Scientist: Which surface does this minibinder cover on its target, a GntR family DNA-binding transcriptional regulator from Sphingomonadaceae?
The target sequence is MNAGVTSERVYDALKRQLLGGSVPPGERLEPKKLAVLLASSVTPVRDALHRLTGEQIVEMRTAEGFHLPLVTEPGLRELIWWNGELLRFALKRWTERPNAVSLSIGAASYADSVRMLFSAVASMSGHPVLRGEIEAVSDRLNAARIAEAHGAVNADEEITALAWTLEMGDVRALILRVAAFHRRRLALVPAIVEAIYRRD
The 81-residue starting binder is MEKERAEIILREFIPVAKELLSKEDLEELEKLKEEIESGEDDEVSEELIRKMRRLLRKFNYKHPKEFIKIAKAVFEALGKL

Folding the sequences together gives this model.
Amino acid sequence: MNAGVTSERVYDALKRQLLGGSVPPGERLEPKKLAVLLASSVTPVRDALHRLTGEQIVEMRTAEGFHLPLVTEPGLRELIWWNGELLRFALKRWTERPNAVSLSIGAASYADSVRMLFSAVASMSGHPVLRGEIEAVSDRLNAARIAEAHGAVNADEEITALAWTLEMGDVRALILRVAAFHRRRLALVPAIVEAIYRRD
Amino acid sequence: MEKERAEIILREFIPVAKELLSKEDLEELEKLKEEIESGEDDEVSEELIRKMRRLLRKFNYKHPKEFIKIAKAVFEALGKL
């Protein structure tokens, strides 16, 4: 058996499970239980959990083990604010080159569409470190994106407008639309947090 | 930009725009469409892409609701690729 390939498969599967919004915030993540779920031995699951802890997707609590972090209004507000700052920085580094990334957002979920859009903006900066930071924040926001699809009025039209603005290379308009997107999400934080905890 | 993508954009844009664009802008758009369609490469030249984007941004400024309808149609069509 190729242990390296198996470990990456387990990490990817676990990450998708935890980001998908089906696991309640604060939930204990038991390696043995997850190993059964993922059709894996325990060792690659523990390795994946430690890796995810380093990525701040999982939390290791002394004496209590691995947990999915709690979501709070202040914490979520900070992440949304930070996402907006990273994107603004990426847009300020945007060159005049017509390197607009081609997007395919038609059948994608709302959460995936937002991730794809912000990853595309990050790629336009030409700075791999910045792109990595934006993608990492997207991971940490994924459950919130899933939850906000529920309460965000006109979210589909908003994402379409953003994607089209990016397609047209209209950086000035994109800066304004990204800022407005984040302002609207900051206003929704109480509703988003409520929705995350009521996911039935 | 790939030729097929540009063709889809123009295919969705022209029918909506023809009733709303000036005669000069419509003529430029039709010429652009023909230049893109006649190209042998799978990639559209940077010059043609810039021309297309300029016309689309001009249209968006004047007709934002119609522009969003076009954008929705384009992304729906691209999702079928």

Colleague: It covers the target helix spanning E157 to M168, including W164 and E167, and nearby loop residues such as L103, I105 and D170. Every structure and outcome here is computed, with nothing measured in a lab.

Scientist: Would A71K, in the binder's fourth helix, disrupt binding?

Colleague: Yes, severely, in the prediction. A71 rests against target W164, and with lysine no reliable pose emerges. A long, charged side chain probably cannot fit where a methyl group meets the ring.

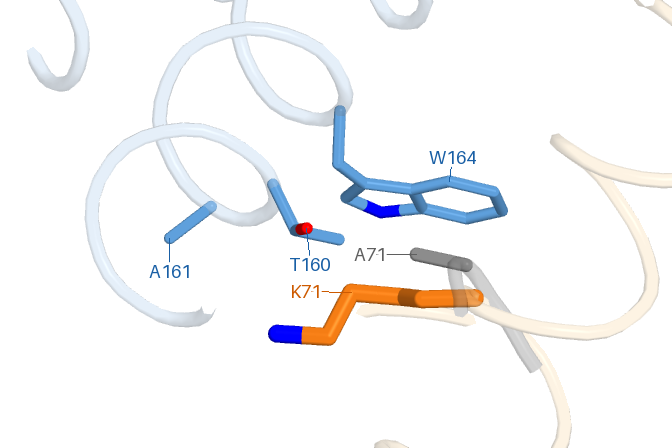
A71K near target T160, A161 and W164, with the old side chain gray, the new one orange and target residues blue. These views use one predicted model apiece and draw its polar contacts as dashes; the discussion ignores those that don't recur across predictions.

Scientist: After R5H, in the first helix, does the binder bind more or less avidly?

Colleague: Less avidly, the prediction says. R5 touches target S102 and L103, hydrogen-bonds to the L103 backbone and forms a salt bridge with E167. Histidine leaves the pose uncertain, perhaps because it is shorter and mostly uncharged.

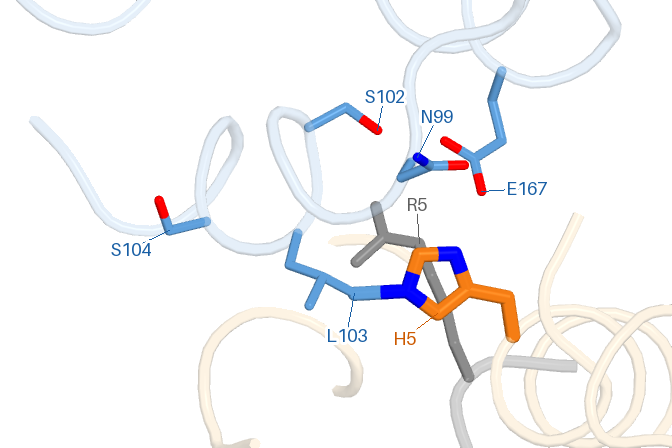
R5H near target S102, L103 and E167.

Scientist: Can you tell me whether M1N damages the interface?

Colleague: Yes, predicted binding suffers. M1, at the binder's tip, only grazes target E167, yet asparagine gives no dependable pose. So faint a contact doesn't explain the loss.

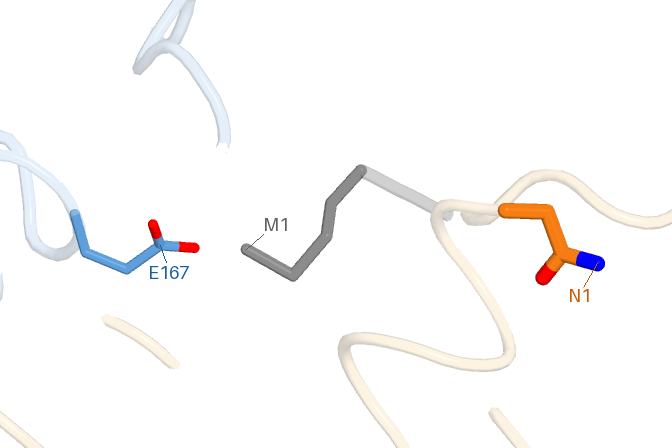
M1N near target E167, with the variant laid onto the earlier pose.

Scientist: I'd welcome your opinion on whether I9V pushes affinity up or down.

Colleague: Far down, as modelled. I9, in the first helix, brushes target W164 and E167, and with valine the binder finds no convincing placement. Isoleucine's extra carbon may be needed to reach them.

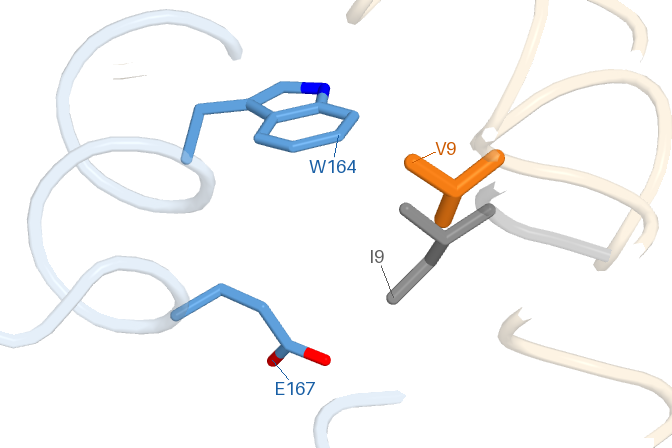
I9V near target W164 and E167.

Scientist: Would E46D, in the third helix, disrupt binding?

Colleague: No, it enhances predicted binding and becomes the baseline. E46 lies against target P98, whereas the shorter aspartate just skims N99. Elsewhere, binder F67 gains contact with target A161, and binder K72 forms a salt bridge with target E157. Keeping the charge with less reach may let the binder settle better.

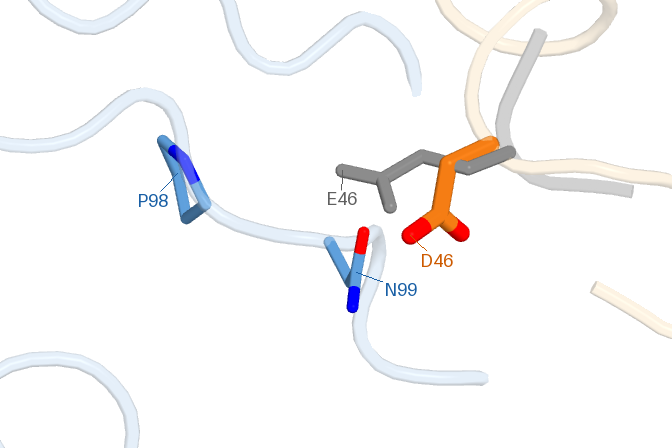
E46D near target P98 and N99.

Scientist: With R53Q, also in the third helix, is binding more or less avid?

Colleague: Much less avid, by the prediction. R53 hydrogen-bonds to the target backbone at P98 and E167 and leans on M168. Glutamine keeps the M168 contact but bonds to that residue's backbone instead. The pose shifts, and despite new salt bridges elsewhere, binder L56 loses target M168. Arginine's span probably helps hold the binder in place.

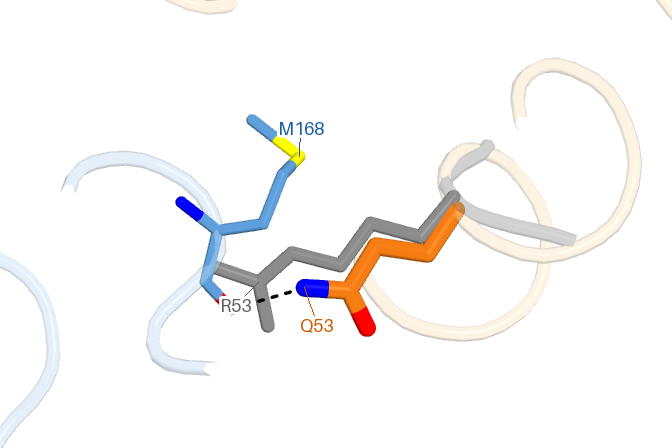
R53Q near target M168, with the old binder laid onto the new pose.

Scientist: Does R5E damage the interface?

Colleague: Yes, binding is expected to suffer badly. Arginine's salt bridge with target E167 and its bond to the L103 backbone give way to a negative charge beside E167, and the binder moves. Together with the histidine result, this suggests the site wants a long, positive hydrogen-bond donor.

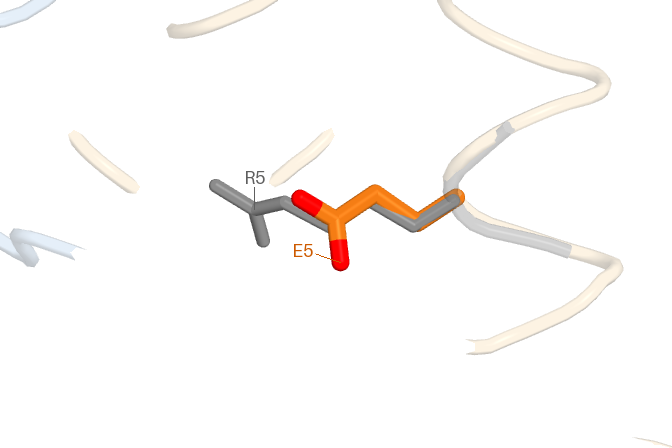
R5E, with the old binder laid onto the new pose and no target residue close enough to draw.

Scientist: Does K72N, in the fourth helix, push affinity up or down?

Colleague: Sharply down, in the prediction. In the baseline, K72 lies along target E157 and pairs with its charge. With the short, neutral asparagine, no trustworthy pose appears, so length or charge may matter here.

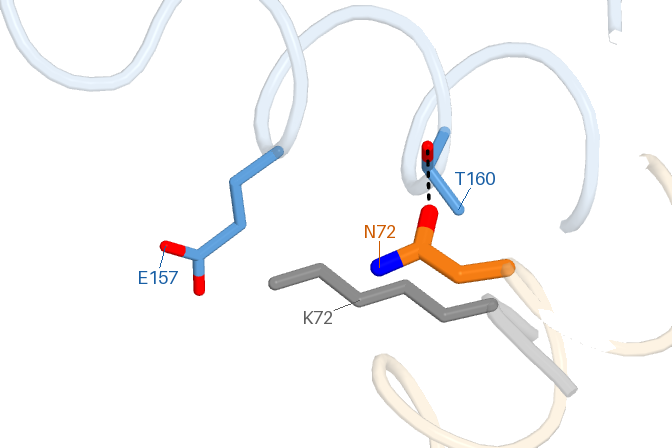
K72N near target E157 and T160.

Scientist: Would I68V, in the same helix, disrupt binding?

Colleague: Yes, modelled binding weakens. I68 sits against target A161, while valine touches E157 instead. The smaller side chain seems to give up a useful nonpolar contact.

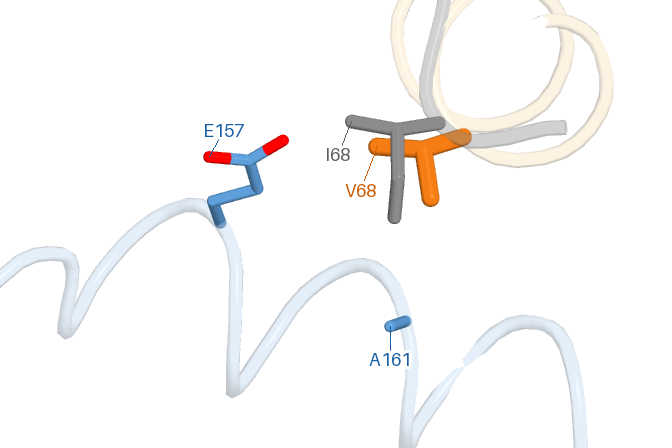
I68V near target E157 and A161.

Scientist: After I9M, does the binder hold on more or less avidly?

Colleague: Less avidly, it is predicted. In the baseline, I9 meets target W164 and E167, but methionine keeps only W164. Since both shorter valine and longer methionine lose ground, isoleucine's particular shape seems to count.

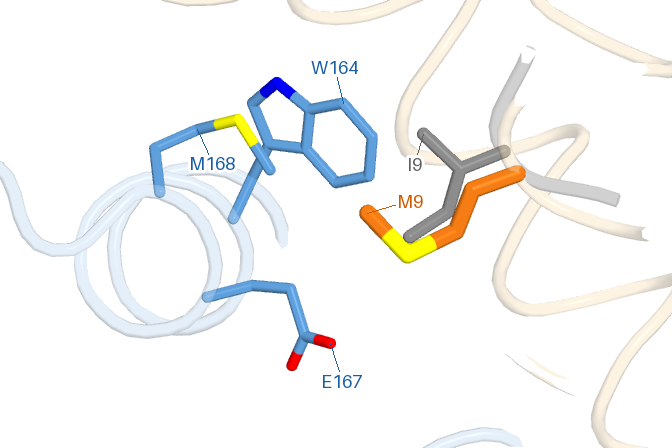
I9M near target W164, E167 and M168.

Scientist: Could you tell me whether E76K harms the interface?

Colleague: Yes, computed binding suffers. Neither residue at this fourth-helix position keeps steady contact with the target. Binder F67 loses target A161, but the contacts don't show why reversing the charge would cause that.

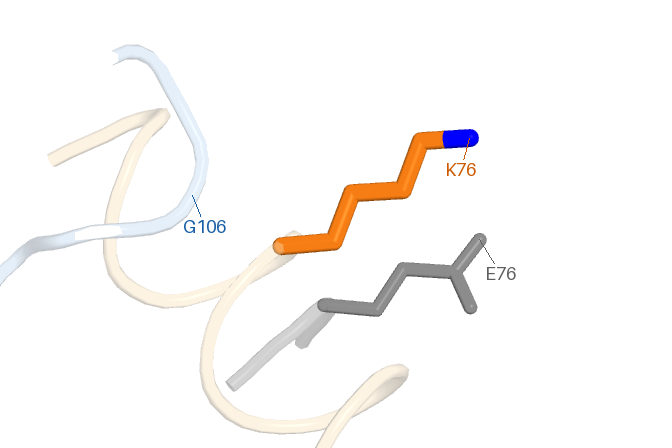
E76K near target G106.

Scientist: What's your opinion of L56Q, in the third helix: affinity up or down?

Colleague: Down, as predicted. Leucine and glutamine both lie against target W164 and M168. The partners are unchanged, so the likely cost is putting a polar amide on a greasy patch.

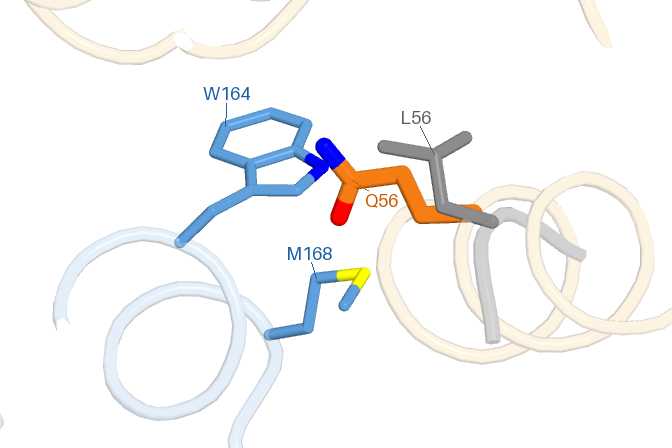
L56Q near target W164 and M168.

Scientist: Would V74I, in the fourth helix, disrupt binding?

Colleague: Yes, predicted binding drops. Both residues touch target W164. With isoleucine, binder K72 gains contacts with target D156 and T160, but binder I9 loses target E167, and binder R57 loses target D170 and its bond to the M168 backbone. The added bulk may nudge those neighbors away.

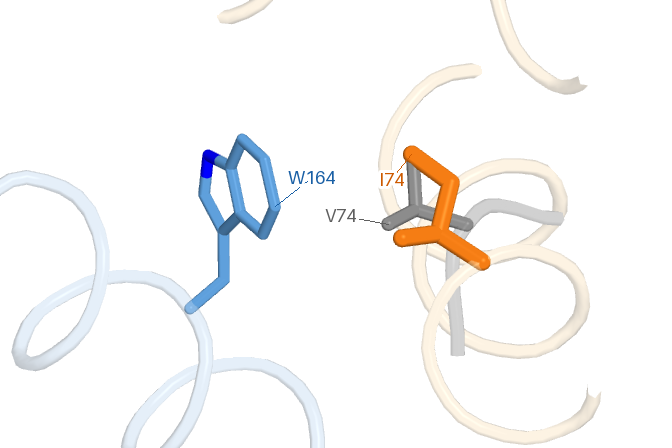
V74I near target W164.

Scientist: After F67A, in that helix too, is binding more or less avid?

Colleague: Much more avid, according to the prediction, and this becomes the baseline. F67 presses against target A161 and W164, while alanine hardly reaches W164. Binder K72 even loses its salt bridge with target E157, so that pairing is dispensable here. The lost contacts don't explain the gain, though the phenyl ring may have been crowding the target helix.

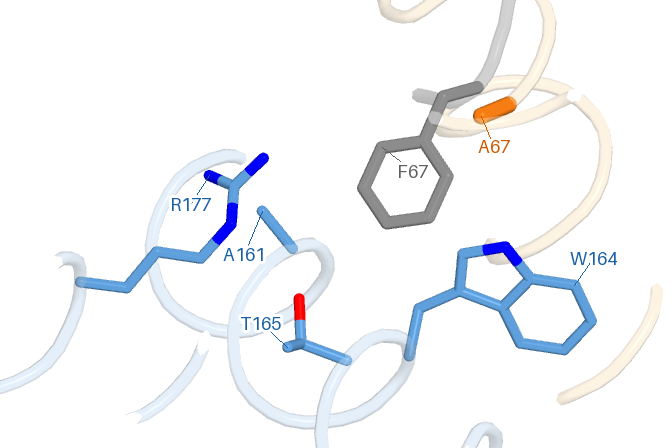
F67A near target A161, W164, T165 and R177.

Scientist: Does R53H damage the interface?

Colleague: Yes, binding is predicted to suffer. Histidine keeps arginine's bond to the target E167 backbone and its M168 contact, and adds a bond to the M168 backbone. Binder K72 regains target E157, while binder I68 loses it. The contacts give no clear cause, but as with glutamine, arginine's length or charge may be missed.

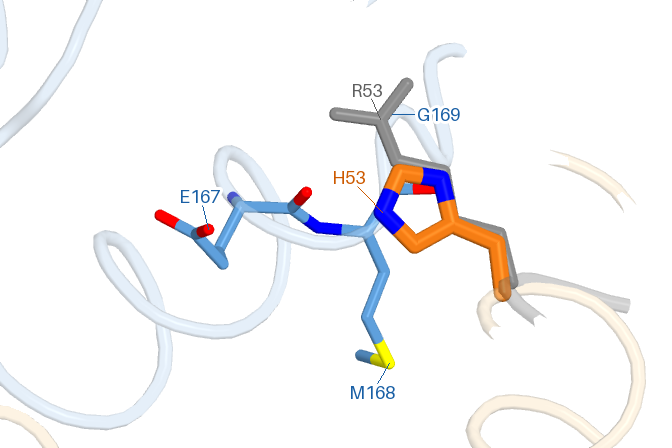
R53H near target E167, M168 and G169.

Scientist: Which design is best overall?

Colleague: The one carrying E46D/F67A, with a confidently modelled interface and far better predicted binding than the start. In it, binder D46 forms a salt bridge with target R97.
Its sequence is MEKERAEIILREFIPVAKELLSKEDLEELEKLKEEIESGEDDEVSDELIRKMRRLLRKFNYKHPKEAIKIAKAVFEALGKL

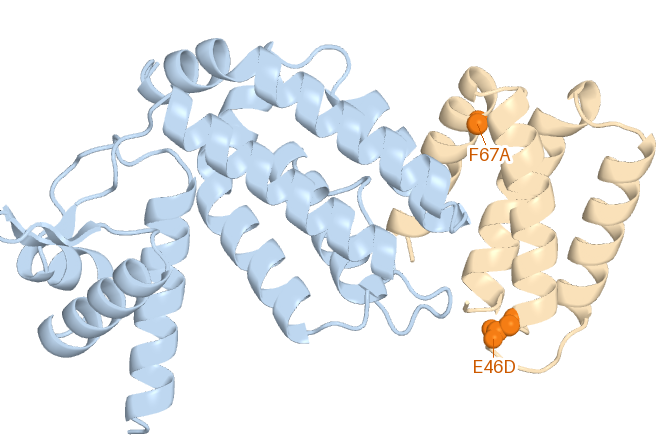
The final complex, with the target pale blue, the binder pale orange and the changed side chains as orange spheres.

Scientist: So what does this target want from a binder?

Colleague: The predictions favor a snug, mostly nonpolar surround for target W164, made of binder L56, I70, A71, V74 and F75, with a hydrogen bond from N60. Isoleucine suits binder positions 9 and 68, beside target E167 and A161 respectively. At the rim, they favor arginine at 5, for target E167 and the L103 backbone, and at 53, which joins binder R57 in bonding to the backbone where the target helix ends. They also prefer a short acid at 46 and alanine over phenylalanine at 67.

They disfavor extra bulk at 71 or 74, a polar amide at 56 and a negative charge at 5. Binder M1, K72 and E76 also fare better than the replacements tried, for less certain reasons. Around target W164, fit appears to matter more than added contact.